# Fitting an antibody Fv to a Nostoc DUF4351 protein

This site crowds arginines, acidic side chains and hydrophobic patches onto helices and a connecting loop. A binder must cover the greasy parts while replacing the water it strips from nearby polar groups. The target is a DUF4351 domain-containing protein from an unclassified Nostoc, possibly a single domain of it. All structures and binding outcomes here are computational predictions, not assay results.

Target sequence: MKHPLSNVHYNYYDEKIGLHQGIQQGIQQGMQRQLVRLLQRRFGEIPQELVVRLEGESVEKLESLMDTAIAVNSLDEFLQSYN

Starting Fv: VH: QVQLQQSDAELVKPGASVKISCKASGYSITEDMLHWVKQKPEQGLEWIGYILLSWNLIKYNEKFKGKATLTADKSSSTAYMQLNSLTSEDSAVYFCKMSGNHYWGQGTTLTVSS VL: DIVMTQSQKFMSTSLGNRVSVTCKASQNIYESLAWFQQKPGQSPKTLIYSADVRNSGVPDRFTGSGSGTDFTLTINNVQSEDLAEYFCQQYKSDPYTFGGGTKLEIK

Here is the predicted structure of the unmutated complex.
């Protein structure tokens, strides 16, 4: 160790990373909830297994699944396309 | 136009088993979750479970595991619920219901009498 | 398990009146709530799902409202055929659970 960053710089950097990660988690959770809401409004009840799988999906995948949820005509059609 | 037609009422002795059917017409049972619900006159409604053929899922309320067995036949668009080791506590009206179209079967009355 | 409470077991009203049936969930269920109507000797009929979406063929005098934990079924211009029991059900998570029901009498 030759020239370490100060504690002030490390604390600021760590806080900024933590805020970014918290915002990304909030976006993902919000999108998952909206997708579940859309599916339920279109198709009624949905399986808990689907809700849980959606909790693990990326923001990018949730965006794609939102488009699929708009395009399909039944829960079966959504589930088949999801794989 | 969609209809869920359930099998006729059953009168059985304790310890027997019954198999109740629910046939869908105008709609395929592969399209949606098909639920089973129990109703006793003064005890209200209880969810038994569902079958979802799209993902090969069968889910049970913990209370009915071992009591109920759910199956389906895609080709006849018919769902089945078998109830085992019957007691007087199983005397009730049993309904099937589709999630997406919100149709209910007409109900099947089960009477377990010694 | 999520407990669904319908605090009014019986309600009485007159033709043409407005009546509200309430349902409370023991925890947040968002909008994952349905209302059913059951007439004596008949199977339930779905009136409302997703808290406020009227099922096909249901008269527009039936409306649903609420989210989270507090939900209301409102029947405007009550008709004689509205003599029934009304149940709420949550489907947010397993096991799906029903309210105890509210019996509507029409004077």
């Amino acid at each position: 160790m030759k020239h370490p960053l100060s504690n002030v710089h490390y604390n600021y950097y760590d806080e900024k990373i933590g805020l970014h990660q918290g915002i990304q988690q909030g976006i993902q959770q919000g999108m998952q909830r909206q997708l579940v809401r859309l599916l339920q409004r279109r198709f009624g009840e949905i399986p808990q297994e689907l809700v849980v799988r959606l909790e693990g999906e990326s923001v990018e995948k949730l965006e794609s699944l939102m488009d699929t949820a708009i395009a399909v005509n039944s829960l079966d059609e959504f589930l088949q396309s999801y794989n | 136009q969609v209809q869920l037609q359930q099998s006729d009422a059953e009168l059985v002795k304790p310890g027997a088993s019954v198999k109740i059917s629910c046939k869908a017409s105008g709609y395929s049972i592969t399209e949606d979750m098909l639920h089973w619900v129990k109703q006793k006159p003064e005890q209200g409604l209880e969810w038994i479970g569902y079958i979802l053929l799209s993902w090969n899922l069968i889910k049970y309320n913990e209370k009915f595991k071992g009591k109920a067995t759910l199956t389906a036949d895609k080709s006849s668009s018919t769902a089945y619920m078998q109830l085992n080791s019957l007691t007087s506590e199983d005397s009730a009206v049993y309904f099937c219901k589709m999630s997406g179209n919100h149709y209910w079967g007409q109900g099947t009355t089960l009477t377990v009498s010694s | 398990d999520i407990v669904m409470t319908q605090s009014q077991k019986f309600m009485s009203t007159s033709l043409g009146n407005r009546v509200s049936v309430t349902c409370k969930a023991s925890q947040n269920i968002y909008e994952s709530l349905a209302w059913f109507q059951q007439k004596p000797g008949q199977s339930p009929k779905t009136l409302i799902y997703s808290a406020d979406v009227r099922n096909s063929g249901v008269p527009d005098r039936f409306t649903g409202s609420g989210s989270g934990t507090d939900f209301t079924l409102t029947i405007n211009n009550v008709q004689s055929e509205d003599l029934a029991e009304y149940f709420c059900q949550q489907y947010k998570s397993d096991p799906y659970t029903f309210g105890g029901g509210t019996k509507l009498e029409i004077k």

Numbering runs sequentially along each chain, without an antibody scheme. Binder residues are marked VH or VL; all others belong to the target. Each design mutates the current lead, initially the starting Fv.

## 1. VH E31D and G100F

The predicted effect of VH E31D with G100F on binding is negative. In the current lead, VH Glu31 makes a backbone-to-backbone hydrogen bond with Asp76, and VH Gly100 grazes Phe43. The mutant has no reliable pose. A phenyl ring may crowd the space beside Phe43, but either mutation could be responsible.

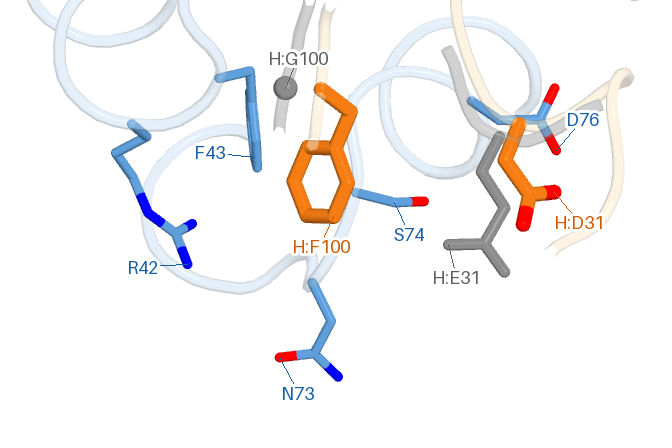
VH E31D and G100F near Phe43 and Asp76, with old side chains gray, new ones orange and target residues blue. These views use one predicted model apiece and draw its polar contacts as dashes; some don't hold up in repeat predictions, and the text doesn't count them.

## 2. VH L52K and S54T

Where VH L52K and S54T are made, predicted affinity falls sharply. In CDR-H2, VH Leu52 rests on Pro47 and Leu79, while VH Ser54 hydrogen-bonds to Asp76 and Gln80. No dependable pose remains. Charge on a hydrophobic patch and branching in a tight spot are both plausible costs.

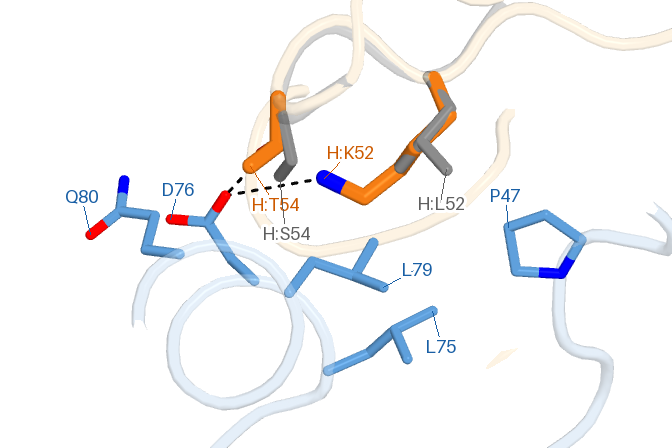
VH L52K and S54T beside Pro47, Asp76, Leu79 and Gln80.

## 3. VL E31Q and S32H

Swapped into the current lead, VL E31Q and S32H severely impair modelled binding. In CDR-L1, VL Glu31 forms a salt bridge with Arg37, and VL Ser32 hydrogen-bonds to Gln40. The mutant cannot be placed reliably, perhaps because glutamine lacks the charge or histidine needs more room.

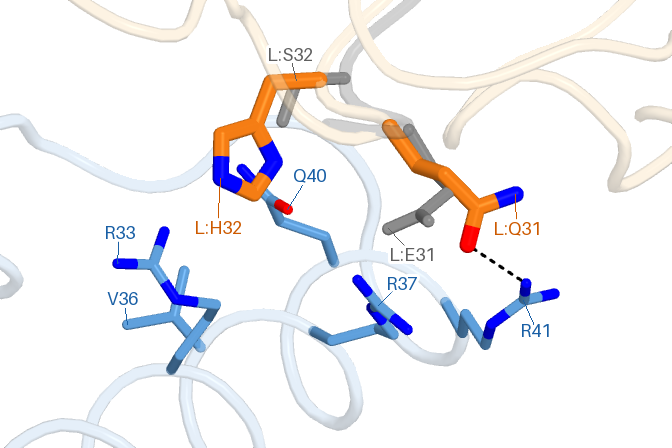
VL E31Q and S32H near Arg37 and Gln40.

## 4. VH M33I

The computed interface with VH M33I is much worse than the current lead's. VH Met33 lies against Glu45, Ile46, Pro47 and Leu75; isoleucine yields no trustworthy pose. Both are hydrophobic, so shape probably matters: methionine's flexible chain can follow a surface that a shorter, β-branched one cannot.

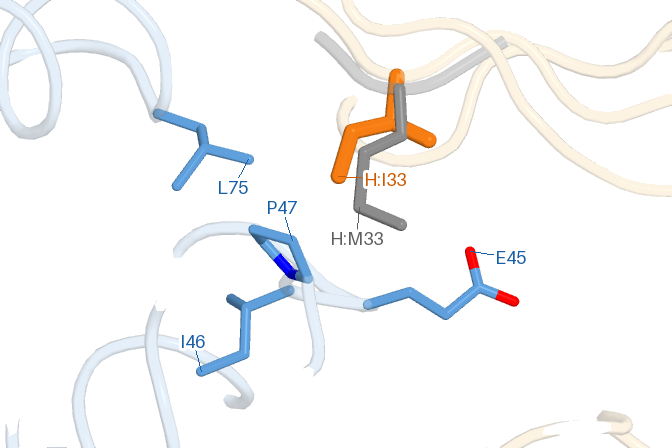
VH M33I, laid onto the earlier pose, with Glu45, Ile46, Pro47 and Leu75.

## 5. VH D32N

Calculations indicate that VH D32N favors complex formation, and it becomes the current lead. VH Asp32 only brushes Phe43 and Leu75. Asparagine hydrogen-bonds to the Phe43 backbone and packs against Leu75, which VH Met33 releases. VH Gly100 also gains a backbone hydrogen bond with Phe43. The amide likely helps because it can donate a hydrogen bond and brings no charge to these nonpolar neighbors.

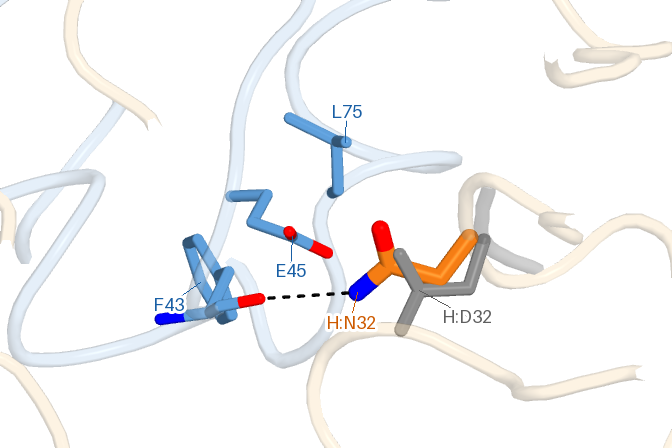
VH D32N with Phe43, Glu45 and Leu75.

## 6. VH S54R

VH S54R has a negative predicted effect on binding. Arginine turns serine's hydrogen bond with Asp76 into a salt bridge and lies against Leu79 and Gln80. However, neighboring VH Trp55 loses its hydrogen bond to the Leu79 backbone. The extra bulk may unsettle CDR-H2 by more than the charge pair repays.

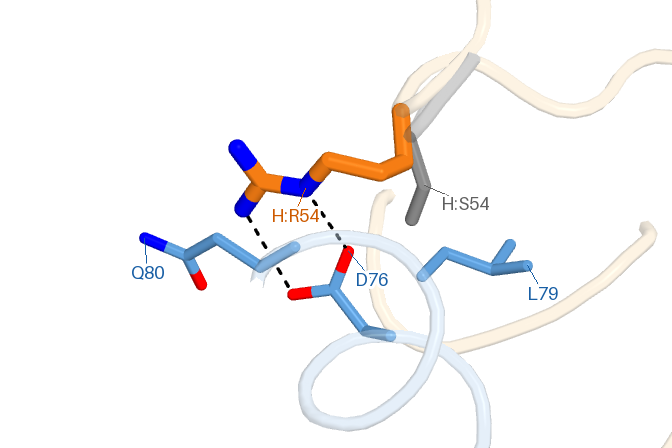
VH S54R with Asp76, Leu79 and Gln80.

## 7. VH M33R and VL S50G

With VH M33R and VL S50G, expected affinity drops steeply. VH Met33 covers Glu45 through Pro47, whereas VL Ser50 here only skims Gln40 and Arg41. No convincing pose emerges. Arginine may fit methionine's packed position poorly even beside an acid, though the glycine could also contribute.

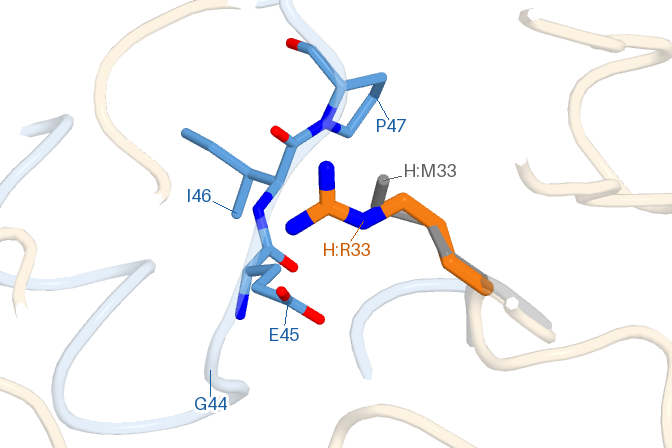
VH M33R, laid onto the earlier pose, with Gly44 through Pro47.

## 8. VL Y30E and K92L

Together, VL Y30E and K92L leave predicted binding about the same and are not kept. Glutamate gives up the packing of VL Tyr30 on Arg33 without forming a steady salt bridge. VL Leu92, like the lysine, hardly reaches Gln48. VL Tyr49 gains a hydrogen bond to the Arg41 backbone, while the contacts of VH Met33 with Pro47 and VL Ser32 with Gln40 disappear. The Arg33 contact appears dispensable.

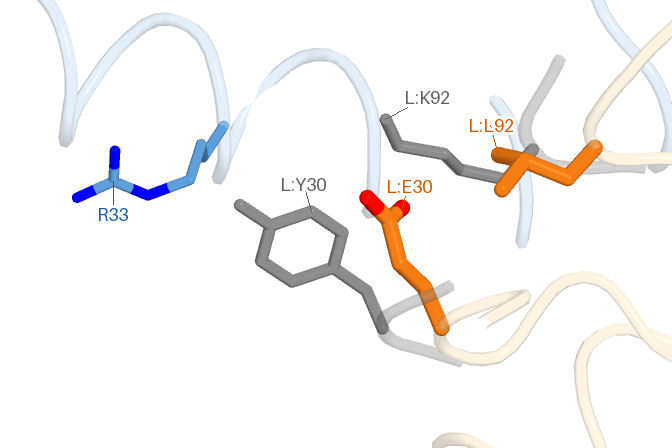
VL Y30E and K92L, shown with Arg33.

## 9. VH T30S

The modelled interface with VH T30S roughly equals the current lead's, so threonine stays. Either side chain only grazes Asp76, suggesting that the methyl group does little. VH Met33 regains Leu75 without evident benefit.

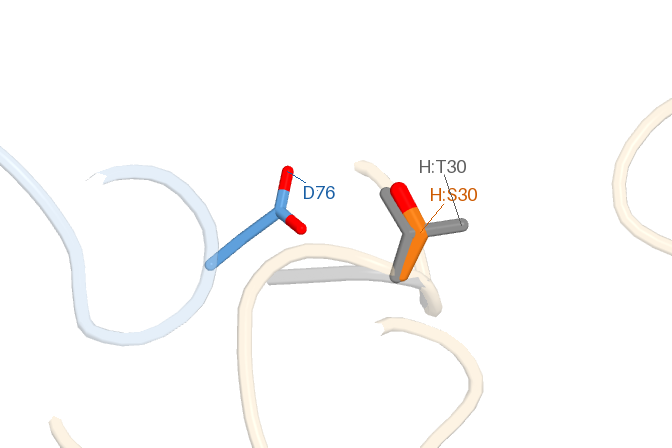
VH T30S near Asp76.

## 10. VH W55D

In the calculations, VH W55D strongly disfavors complex formation. VH Trp55 spreads across Glu49, Leu50, Arg53, Leu79 and Tyr82 and hydrogen-bonds to the Leu79 backbone. Aspartate gives no reliable pose, presumably because a small charged group cannot replace that broad ring, even with Arg53 nearby.

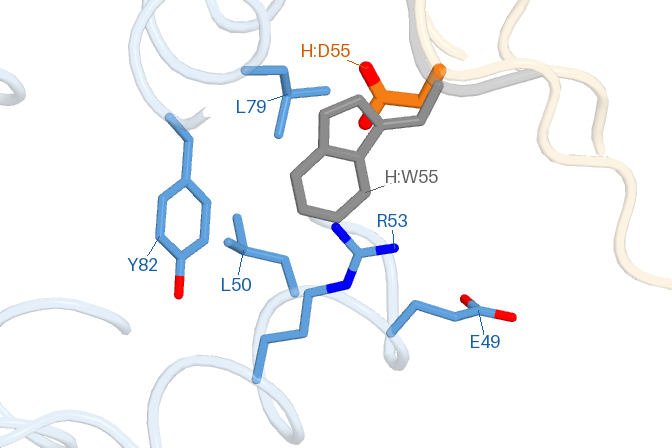
VH W55D, laid onto the earlier pose, with Glu49, Leu50, Arg53, Leu79 and Tyr82.

## 11. VH T30E, VH E31T and VL D52I

The predicted effect of VH T30E, VH E31T and VL D52I is strongly negative. VH Thr30 sits near Asp76, VH Glu31 bonds to its backbone, and VL Asp52 pairs with Arg41. The mutant lacks a dependable pose. Removing that salt bridge or moving an acid beside Asp76 could be costly, but the causes cannot be separated.

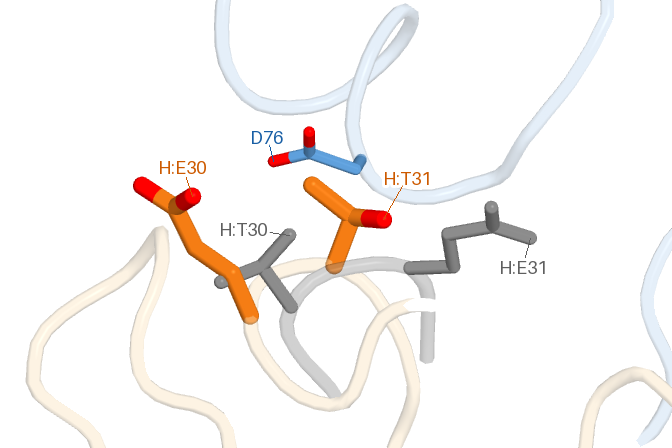
VH T30E and E31T, laid onto the earlier pose, near Asp76.

## 12. VH W55K

Where VH W55K is made, predicted affinity plunges. Lysine might in principle reach Glu49, yet no trustworthy pose replaces the tryptophan's packing and hydrogen bond. Since both charges fare badly here, the large ring is probably what counts.

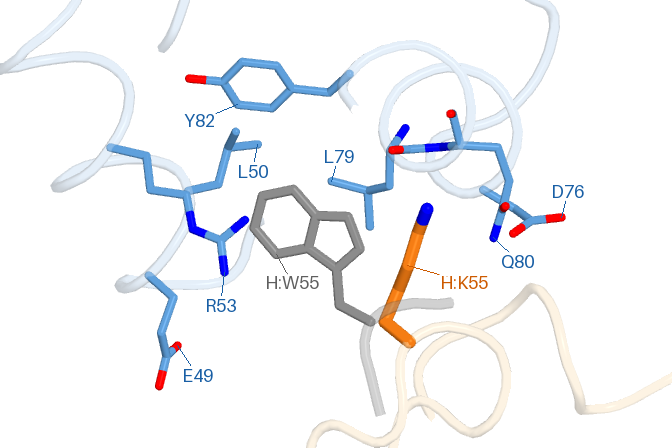
VH W55K, laid onto the earlier pose, with Glu49, Leu50, Arg53, Leu79 and Tyr82.

## 13. VL Y49I and Y91F

Introducing VL Y49I and Y91F scarcely alters modelled binding, and the current lead stands. Framework residue VL Tyr49 leans on Arg41, while isoleucine only brushes it and Gln40. VL Phe91 packs against Glu45 as tyrosine does, so that hydroxyl seems unnecessary. VH Met33 again picks up Leu75.

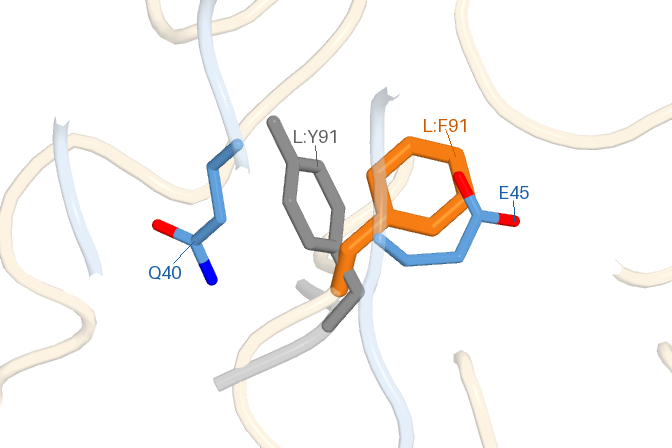
VL Y91F with Gln40 and Glu45.

## 14. VH N101P, VL Y49W and VL Y91T

The computed interface with VH N101P, VL Y49W and VL Y91T is better, and all three carry forward. VL Trp49 trades tyrosine's packing on Arg41 for a hydrogen bond to the Gln40 backbone. VL Thr91 still touches Glu45, so a ring seems optional there. Neither asparagine nor proline at VH 101 makes steady contact, though proline may stiffen CDR-H3. VH Met33 loses Pro47. No single mutation can take the credit.

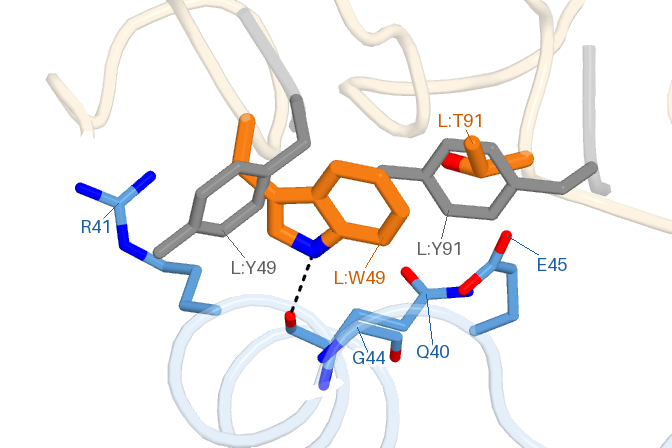
VL Y49W and Y91T with Gln40, Arg41, Gly44 and Glu45.

## 15. VL L33V and Y96R

Calculations indicate that VL L33V with Y96R favors the complex, and both enter the current lead. VL Tyr96 merely packs against Glu45; arginine forms a salt bridge with it and hydrogen-bonds to the Ile46 backbone. VH Met33 recovers Pro47, VH Lys59 packs against Glu49, and VL Asp94 gains a backbone hydrogen bond with Gln48. Arginine is the likelier contributor, since neither residue at VL 33 steadily touches the target, but it is not tested alone.

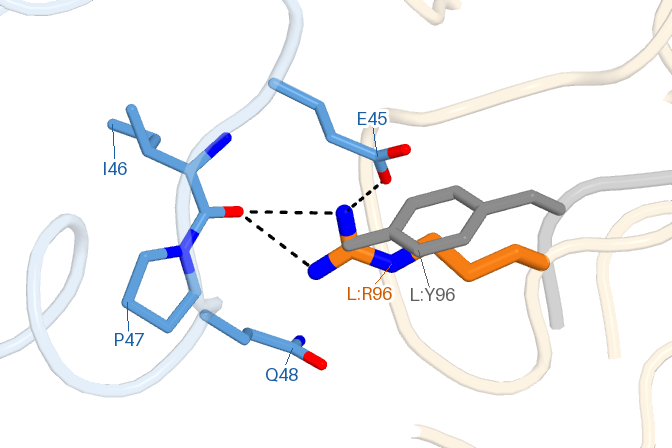
VL Y96R with Glu45, Ile46, Pro47 and Gln48.

## 16. VH E31I

The predicted effect of VH E31I is neutral, so glutamate stays. Isoleucine keeps the backbone hydrogen bond with Asp76 and adds packing on Ser74, while VH Thr30 gains a hydrogen bond to Asp76. A main-chain contact plausibly tolerates different side chains, hinting that the accompanying mutations matter in designs 1 and 11.

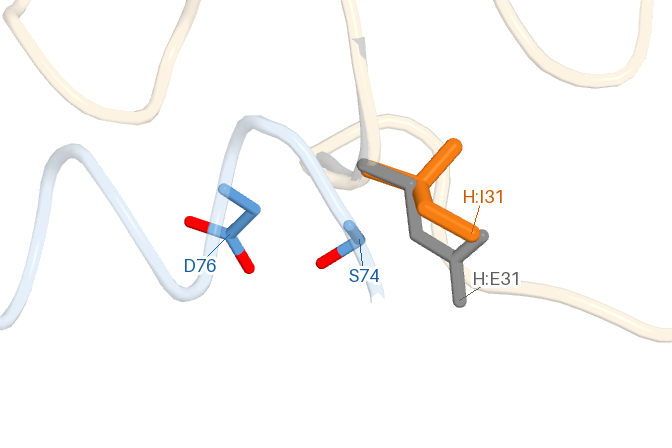
VH E31I with Ser74 and Asp76.

## 17. VL S50D and D94Y

With VL S50D and D94Y, expected affinity falls sharply, and neither is kept. VL Asp50 exchanges serine's hydrogen bond to the Gln40 backbone for salt bridges with Arg37 and Arg41. VL Tyr94 replaces an acid close to Glu49, hydrogen-bonds to that residue and the Gln48 backbone, and packs against Gln48. However, VH Lys97 loses its salt bridge with Glu45. That loss may matter, but the contacts do not fully explain so large a drop.

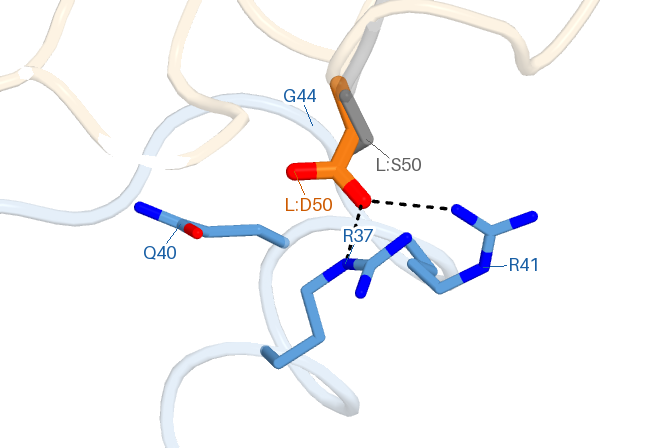
VL S50D with Arg37, Gln40, Arg41 and Gly44.

## What the target wants

The best design is number 15, predicted to bind far better than the start, with a confidently modelled interface. It carries VH D32N and N101P, plus VL L33V, Y49W, Y91T and Y96R.

Final Fv: VH: QVQLQQSDAELVKPGASVKISCKASGYSITENMLHWVKQKPEQGLEWIGYILLSWNLIKYNEKFKGKATLTADKSSSTAYMQLNSLTSEDSAVYFCKMSGPHYWGQGTTLTVSS VL: DIVMTQSQKFMSTSLGNRVSVTCKASQNIYESVAWFQQKPGQSPKTLIWSADVRNSGVPDRFTGSGSGTDFTLTINNVQSEDLAEYFCQQTKSDPRTFGGGTKLEIK

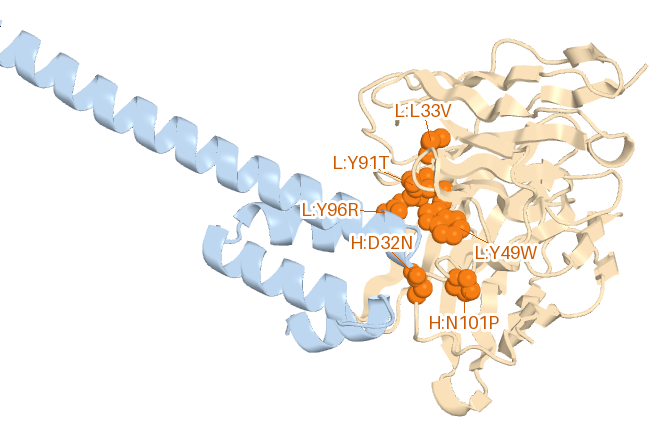
The final complex, with the target pale blue, the binder pale orange and side chains that differ from the start as orange spheres.

The predictions favor surrounding Glu45 with hydrogen-bond partners (VH His35 and Ser99) and positive charges (VH Lys97 and VL Arg96). They also favor neutral donors for the target's backbone: VH Asn32 at Phe43, and VL Trp49 at Gln40 and Arg41.

Packing appears to need flexible methionine at VH 33, a hydrophobic residue at VH 52 and tryptophan at VH 55, with a small serine at VH 54. The favored design retains acids at VL 31 and 52 facing Arg37 and Arg41, and VH Lys59 facing Glu49. VL 30 and 91 look more tolerant.

The predictions argue against charge at VH 55, branching at VH 33 and bulk at VH 54, and against adding salt bridges at the expense of established contacts.